Minibinder variants against D,D-heptose 1,7-bisphosphate phosphatase

The target was D,D-heptose 1,7-bisphosphate phosphatase from the Cyanobacteriota/Melainabacteria group.

Target sequence: MLKTLFLDRDGIINEIVMREDVVSSPRTLSEFVIRPDFIEFYRRLDSSSLSVFVVSNQPDVRRGAIAAADLEQIIAEMKARFKFTEILHCVHDDRDQCDCRKPKPGMISGLLQKYDRRADEAIIIGDSYKDILAGKAAGIGTVYLQQGYNALGACVPDYVVTQLTEVFDLPPFLNLS

Starting binder sequence: SSKVKFSEMENLVIESTLANIEMQAEAGNFKALEQVVKEVKEDGFSSDFFKELKKRFSERENYNARAMKIIEEVFKEQ

Modelled complex:
Amino acid sequence: MLKTLFLDRDGIINEIVMREDVVSSPRTLSEFVIRPDFIEFYRRLDSSSLSVFVVSNQPDVRRGAIAAADLEQIIAEMKARFKFTEILHCVHDDRDQCDCRKPKPGMISGLLQKYDRRADEAIIIGDSYKDILAGKAAGIGTVYLQQGYNALGACVPDYVVTQLTEVFDLPPFLNLS
Amino acid sequence: SSKVKFSEMENLVIESTLANIEMQAEAGNFKALEQVVKEVKEDGFSSDFFKELKKRFSERENYNARAMKIIEEVFKEQ
């Protein structure tokens, strides 16, 4: 029975930001726009017993492209609107040699251990191959939200959806209480 | 092929990166292509990983010389 859900942030919870044809993250609260289909998706989650975590790569922090105060405002807005069990972000780049930056599984594996959760009762939803690979490396189920701005290459998610609400039709989600 | 063995994850990252590079090259979005390459560099894979990525790209049927130049510039190839 599914008990734990991991969500990417950008492109799942909030809209991506296009900067001169480049997919980017919000850098201010005004750029942080909640996706309409996430709002509907969350209403179903909020009525369930799932523990919901957010795990995101946020390299704009180290790049200096987002001020700490702006990131704090975005996190505060997420917390004001949604009941996430915990929100983690990785700010690392290649210089840090970290285990947390997706496609590495460190954020997922760390949260599973911290909350004593089984990998076979957990799923990640993401819009990038990096989310799928991080989930597979952590041994959890994988759902890819196909958005048209990413390619999976040879990566094979357990499920593919084109709208978040389709997730509730997938076998692991059919018996949510 | 490289004398260095790559993990299943590393091989999948290479192939996913090449697919994204090819998608951007076909669309003419070379700034987005550069960002794809920069993001994989930031993931912190080895210099041998980058050599293998470049080698596999050079062998692609839809090889794009401008894309190769961007790959080399991001990794500062010698």

All structures were generated by a model, and all binding effects were predicted from them rather than measured.

Variant 1. K41E reversed a charge in the binder's second helix, where Lys41 formed a salt bridge with target Asp94. The replacement was predicted to diminish binding, so the starting design remained the baseline. Glu41 found no lasting partner, probably because a carboxylate is repelled by the aspartate that had attracted lysine.

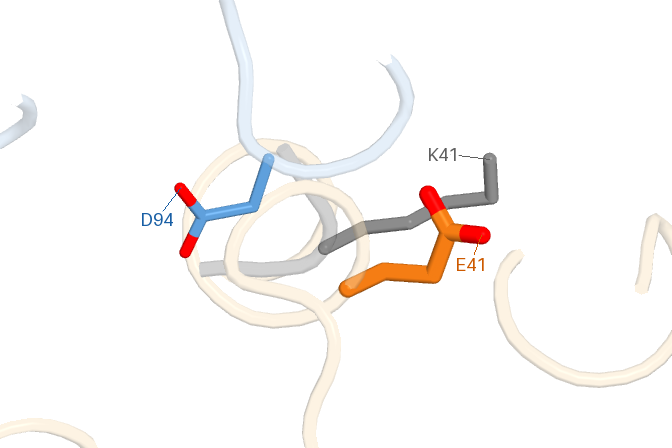
K41E beside target Asp94, with the old side chain in gray, the new one in orange and the target in blue. These views use one predicted model apiece and draw its polar contacts as dashes; the text follows the consensus of the predictions, so the two can differ.

Variant 2. S1Q/S16D changed two binder serines. Ser1 lay in a loop with no steady contact, while Ser16, in the first helix, rested against target Tyr129 and hydrogen-bonded to the backbone of target Leu152. By the model, the variant was far less likely to bind than the baseline, and it was dropped. It could not be placed reliably on the target. Burying a charge beside Tyr129 was a plausible cause, although the replacements were not tested separately.

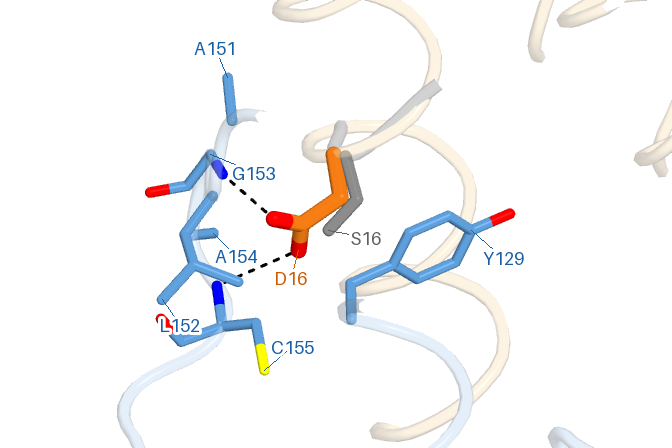
S16D with target Tyr129 and the loop from Ala151 to Cys155.

Variant 3. E42V replaced a second-helix glutamate that formed salt bridges with target Arg63 and Arg101, lay against target Asp93 and shared a backbone hydrogen bond with target Asp94. The variant was inferior by the score and was not kept. Val42 touched Asp93, Asp94 and Arg101 but made none of those polar bonds. Binder Lys41 also lost its salt bridge, while binder Glu39 gained one with target Lys130. A nonpolar side chain apparently could not make up for the lost pairing with the arginines.

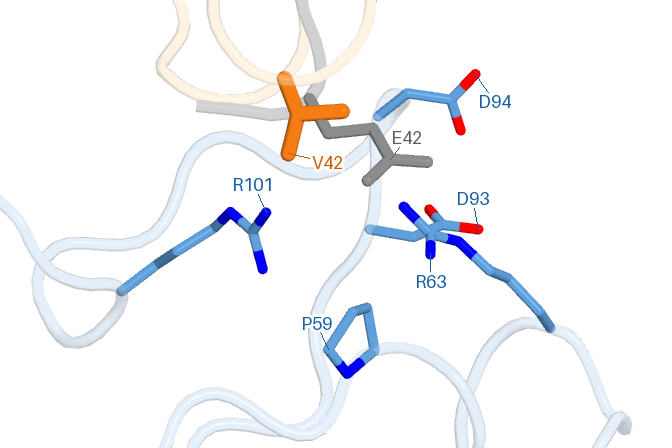
E42V among target Arg63, Asp93, Asp94 and Arg101.

Variant 4. L12E/E39M altered both of these helices. Binder Leu12 had nestled against target Leu133 and Ala154, and binder Glu39 had only grazed target Arg63, Arg101 and Lys130. The pair was predicted to be severely damaging, and the baseline stood. No dependable bound arrangement emerged. Either charging a hydrophobic contact or removing an acid near basic residues could have contributed.

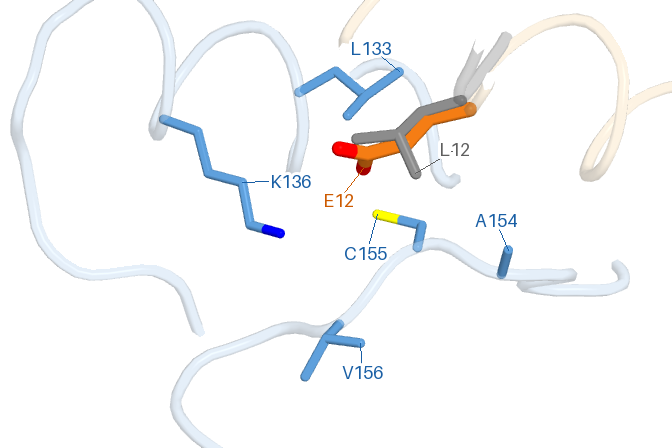
L12E with target Leu133, Lys136 and Ala154.

Variant 5. E42Y put an aromatic ring in place of the binder glutamate that paired with target Arg63 and Arg101. This variant was expected to be a weaker binder than the baseline and was set aside. Tyr42 leaned on target Arg63 and Asp93 and kept the backbone bond to target Asp94. Binder Glu39 took over the salt bridges to both arginines, but binder Lys41 lost its bridge to Asp94. Packing again seemed a poor substitute for a negative charge at position 42.

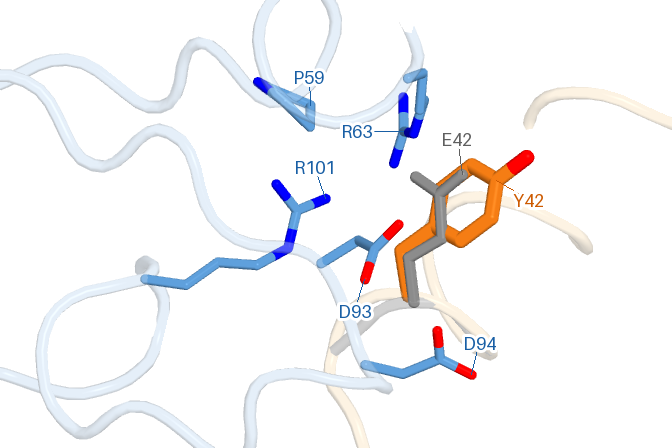
E42Y among target Arg63, Asp93, Asp94 and Arg101.

Variant 6. L12Q/K41R changed the binder leucine lying against target Leu133 and Ala154, and the binder lysine paired with target Asp94. Predicted binding diminished, leaving the baseline in place. Gln12 touched only Leu133, Arg41 held no steady contact, and binder Glu42 lost its packing on target Asp93 and its backbone bond to Asp94. Contacts thinned at both sites, so neither replacement could be blamed alone.

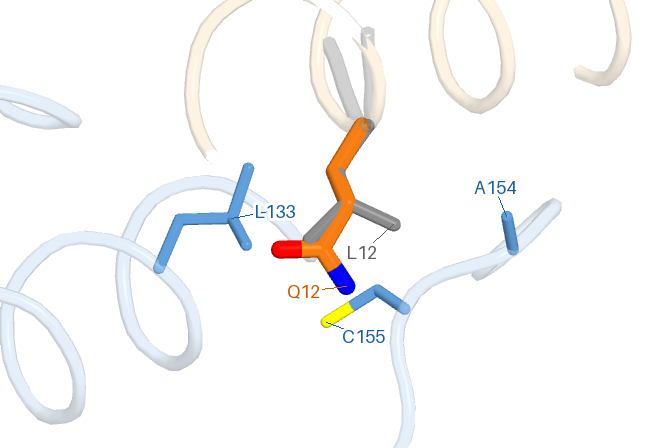
L12Q with target Leu133, Ala154 and Cys155.

Variant 7. S16T/Q35N added a methyl group to binder Ser16, which contacted target Tyr129 and Leu152, and shortened second-helix Gln35, which rested on target Val22. By the score, the result was far inferior to the baseline and was discarded. Both new residues kept those contacts, and Thr16 also reached target Gly153. Binder Glu42 gained a backbone hydrogen bond with target Arg101, and binder Asp43 met target Pro103, but binder Glu15 and Met23 lost target Ala154 and Tyr149, respectively. The branched threonine may have displaced the first helix, though Q35N could also have mattered.

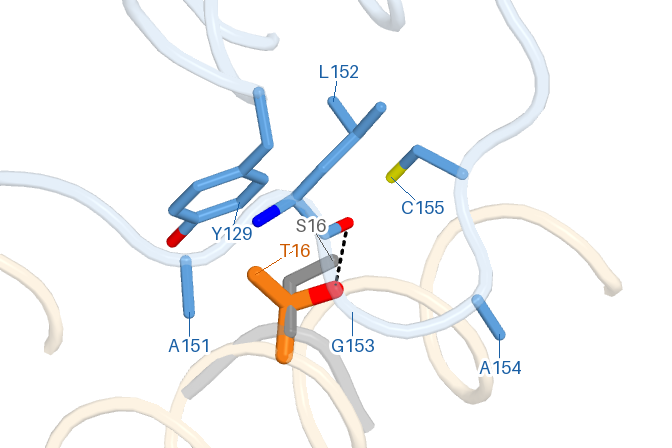
S16T with target Tyr129, Leu152 and Gly153.

Variant 8. V13T/S16A changed two first-helix residues that lay against target Tyr129, with Ser16 also bonding to the backbone of target Leu152. The pair was predicted to boost binding and became the baseline. Ala16 stayed against Tyr129 without the hydrogen bond, Thr13 only brushed target Pro103, Tyr129 and Leu133, and binder Asp43 gained packing on Pro103. A small, helix-favoring alanine may have suited this close approach better than serine, but the credit could not be divided between the replacements.

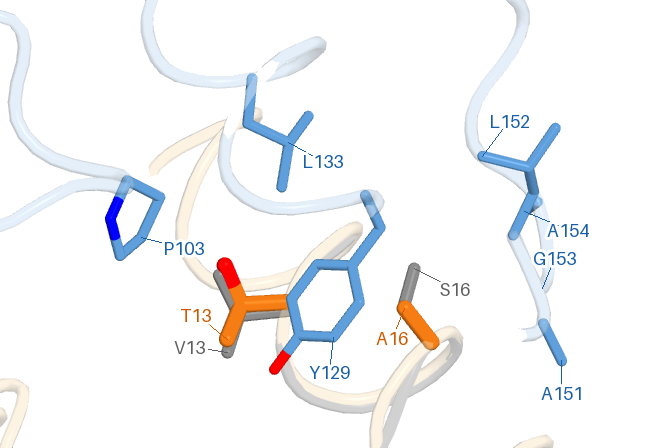
V13T/S16A with target Pro103, Tyr129, Leu133 and Leu152.

Variant 9. L12E, now on its own, introduced an acid where binder Leu12 met target Leu133 and Ala154. The model made this variant much less likely to bind than the new baseline, and it was not retained. Glu12 still touched Leu133 and formed a salt bridge with target Lys136, but lost Ala154. The added ion pair probably did not repay the cost of taking a carboxylate out of water at a hydrophobic patch.

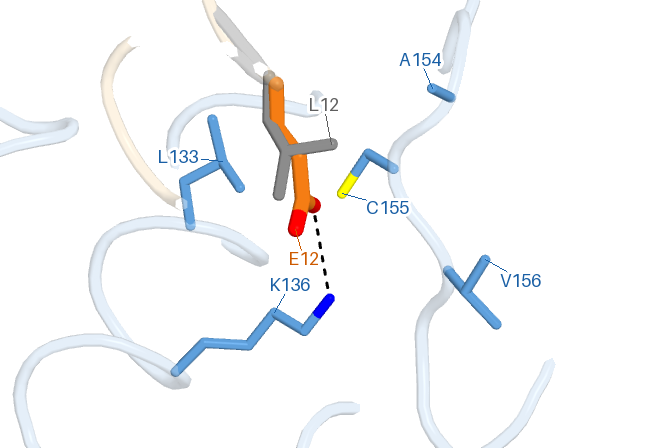
L12E near target Leu133, Lys136 and Ala154.

Variant 10. I21V trimmed a first-helix isoleucine that had no persistent contact with the target. The replacement was predicted to be tolerated, with essentially no change, and the baseline kept Ile21. Val21 made no steady contact either, which probably explained why the missing carbon mattered so little.

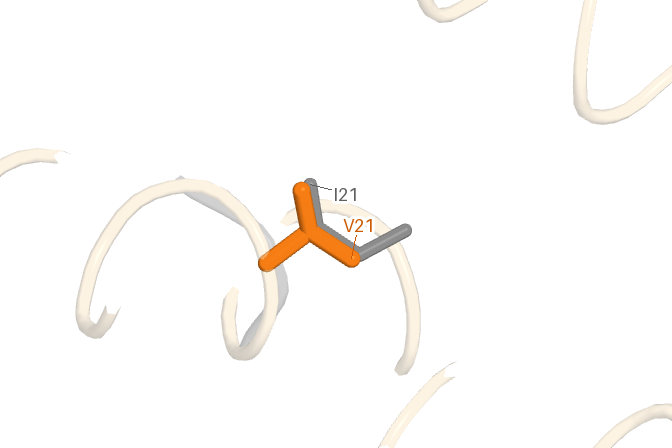
I21V, with no target residue near enough to be drawn.

Variant 11. E42D shortened the binder acid that paired with target Arg63 and Arg101 and made backbone hydrogen bonds with target Asp94 and Arg101. The variant was about level with the baseline by the score, so Glu42 stayed. Asp42 kept the Arg63 bridge and the Asp94 bond, lost Arg101 and rested against target Asp93, with its charge near both target aspartates. Set beside valine and tyrosine, this suggested that negative charge mattered more here than length.

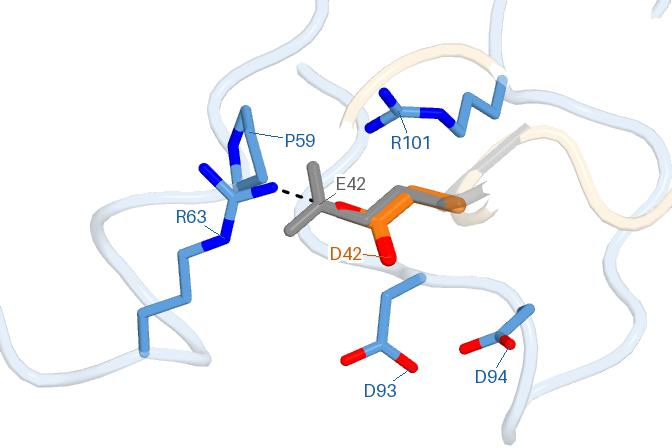
E42D among target Arg63, Asp93, Asp94 and Arg101.

Variant 12. D43E lengthened a second-helix aspartate that formed salt bridges with target Arg101 and Lys130 and sat against target Pro103 and Lys130. A much weaker binder was expected from this change, and the baseline held. Glu43 retained Pro103 and the Lys130 bridge but lost Arg101, while binder Glu39 also paired with Lys130. The shorter aspartate seemed to place its charge where both basic residues could reach it.

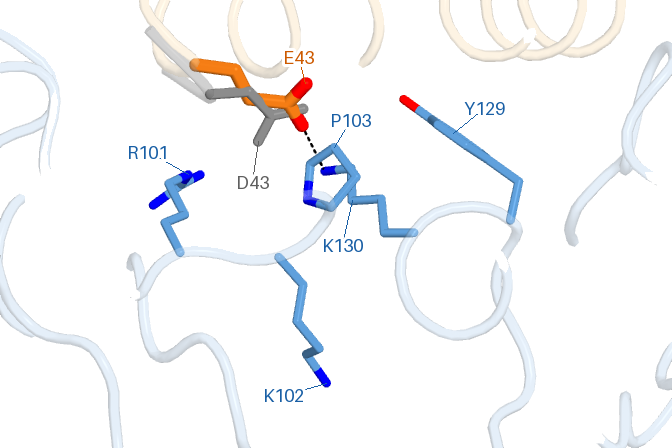
D43E with target Arg101, Pro103 and Lys130.

Variant 13. A32G removed a second-helix methyl group that only skimmed target Asp21 and Val22. By the model, binding was about as likely as before, and Ala32 was retained. Gly32 made only faint contact with Val22, suggesting that there had been little to lose at this position.

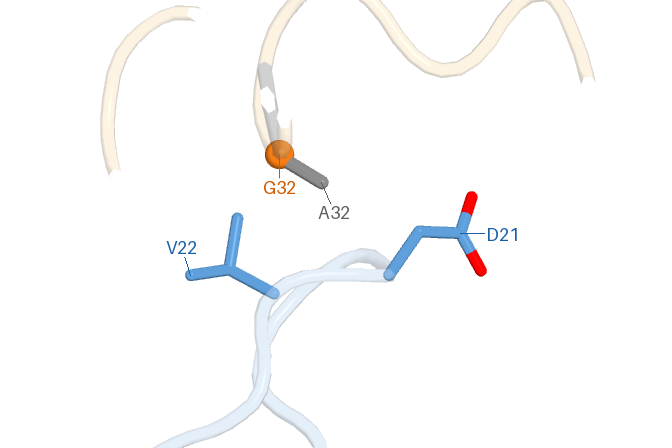
A32G beside target Asp21 and Val22.

Variant 14. E42R/F45Y reversed the binder charge facing target Arg63 and Arg101 and added a hydroxyl to Phe45, a binder loop residue resting on target Pro103. The combination was predicted to be damaging and was not carried forward. Arg42 touched target Asp94 and kept their backbone bond, but brought a positive charge close to Arg63. Tyr45 scarcely reached Pro103, and binder Asp43 lost its packing there. Repulsion fitted the earlier preference for an acid at position 42, although the share due to F45Y was unknown.

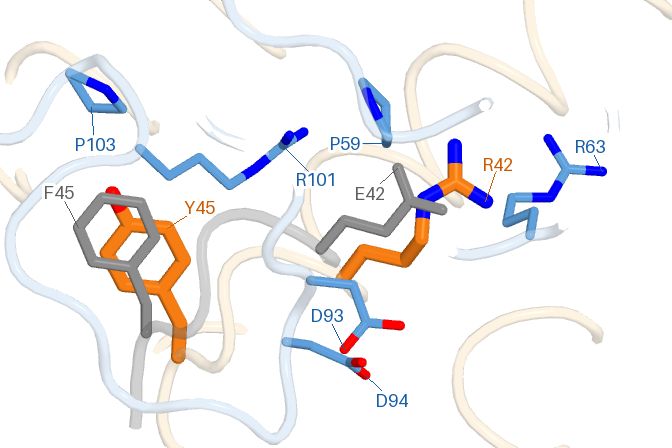
E42R/F45Y with target Arg63, Asp94, Arg101 and Pro103.

Variant 15. L12I/K31H changed the binder leucine on target Leu133 and Ala154, along with second-helix Lys31, which formed a salt bridge with target Glu20. Predicted binding fell sharply, and the baseline was unchanged. Ile12 contacted Leu133 and target Cys155 in place of Ala154, and His31 only grazed target Glu20 and Val22. Binder Thr13 settled on target Tyr129, while binder Asp43 left target Pro103. The altered branching, the missing salt bridge or both may have been responsible.

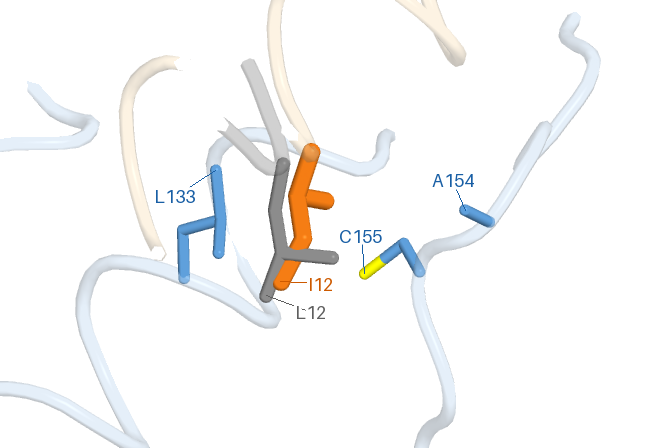
L12I with target Leu133, Ala154 and Cys155.

Variant 16. S1Q/N20Q replaced binder Ser1, which had no stable partner, and first-helix Asn20, which lay against target Ala151 and hydrogen-bonded to its backbone. The variant was greatly inferior by the score and was dropped. Gln20 bonded to the backbones of target Tyr149 and Ala151 and touched target Asn150. Binder Thr13 again gained target Tyr129 as binder Asp43 lost target Pro103. The longer amide may have shifted the binder, but the contacts did not clearly explain so large an effect, and N20Q was not isolated.

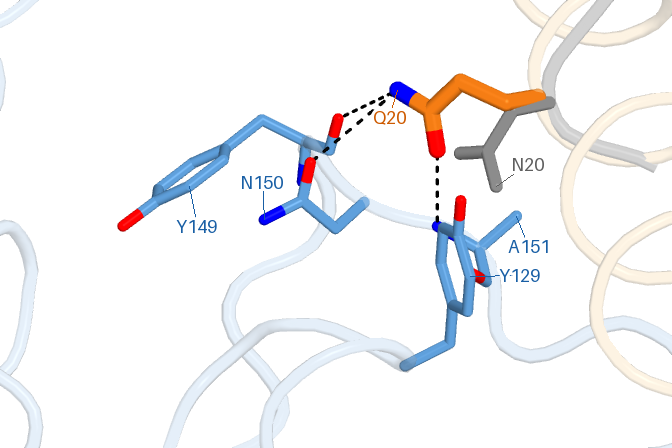
N20Q with target Tyr149, Asn150 and Ala151.

Variant 17. E39S removed the charge of binder Glu39, whose steady contact in this baseline was a backbone hydrogen bond with target Arg101. The replacement was predicted to diminish binding greatly and was not adopted. Ser39 instead formed hydrogen bonds with target Lys130. An acid here probably helped to balance the nearby basic target residues even without a lasting salt bridge.

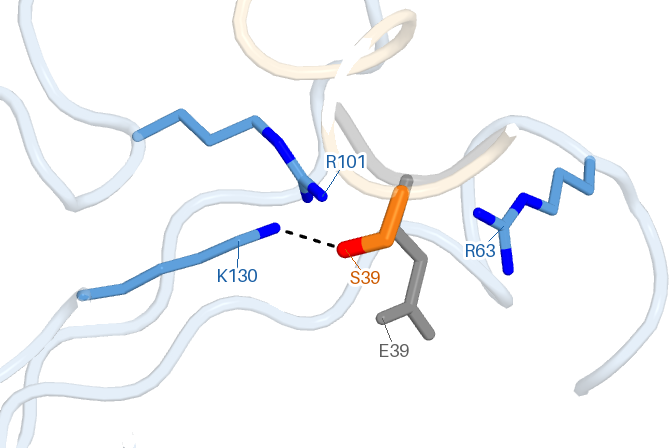
E39S with target Arg63, Arg101 and Lys130.

Variant 18. E39D shortened the same binder glutamate, with its backbone bond to target Arg101, while preserving the charge. It was predicted to be advantageous and entered the baseline. Asp39 kept that bond and added a salt bridge with target Arg63. The shorter, less flexible side chain likely held its carboxylate in a better position for pairing.

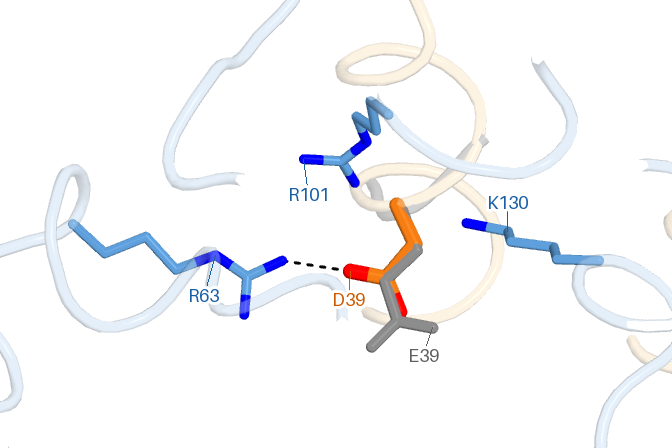
E39D with target Arg63, Arg101 and Lys130.

The best design overall carried V13T/S16A/E39D. It was expected to be a much stronger binder than the starting design, and its interface was modelled with confidence.

Final binder sequence: SSKVKFSEMENLTIEATLANIEMQAEAGNFKALEQVVKDVKEDGFSSDFFKELKKRFSERENYNARAMKIIEEVFKEQ

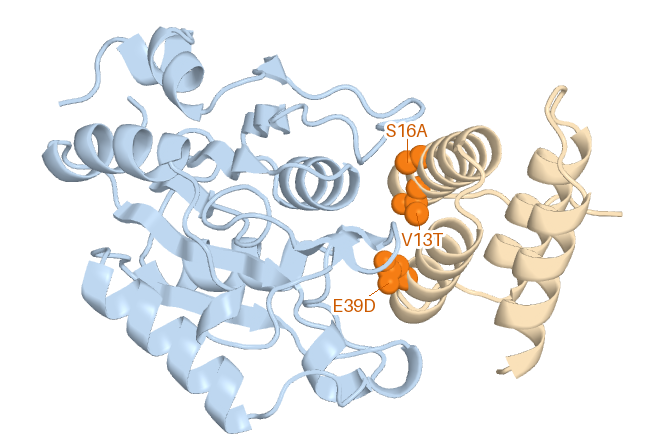
The whole final complex, with the target in pale blue, the binder in pale orange and the side chains that differ from the start as orange spheres.

The predictions favored an acidic second helix facing target Arg63, Arg101 and Lys130. Binder positions 39 and 43 preferred aspartate to glutamate, while position 42 accepted either. Nearby, binder Lys41 paired with target Asp94 and binder Lys31 with target Glu20, and binder Ala32 and Gln35 rested on target Val22.

On the binder's first helix, the favored arrangement put Leu12 against target Leu133 and Ala154, a small Ala16 against target Tyr129, and Asn20 at the backbone of target Ala151. The evidence for positions 16 and 20 came only from paired replacements, with Ala16 accompanied by Thr13. Binder Met9, Glu15 and Met23 added packing but were never varied.

The predictions argued against an acid at binder position 12 or 41, loss of the negative charge at 39 or 42, and a longer acid at 43. Less certainly, they also disfavored glutamine or isoleucine at 12, a charged or branched residue at 16, and a longer amide at 20.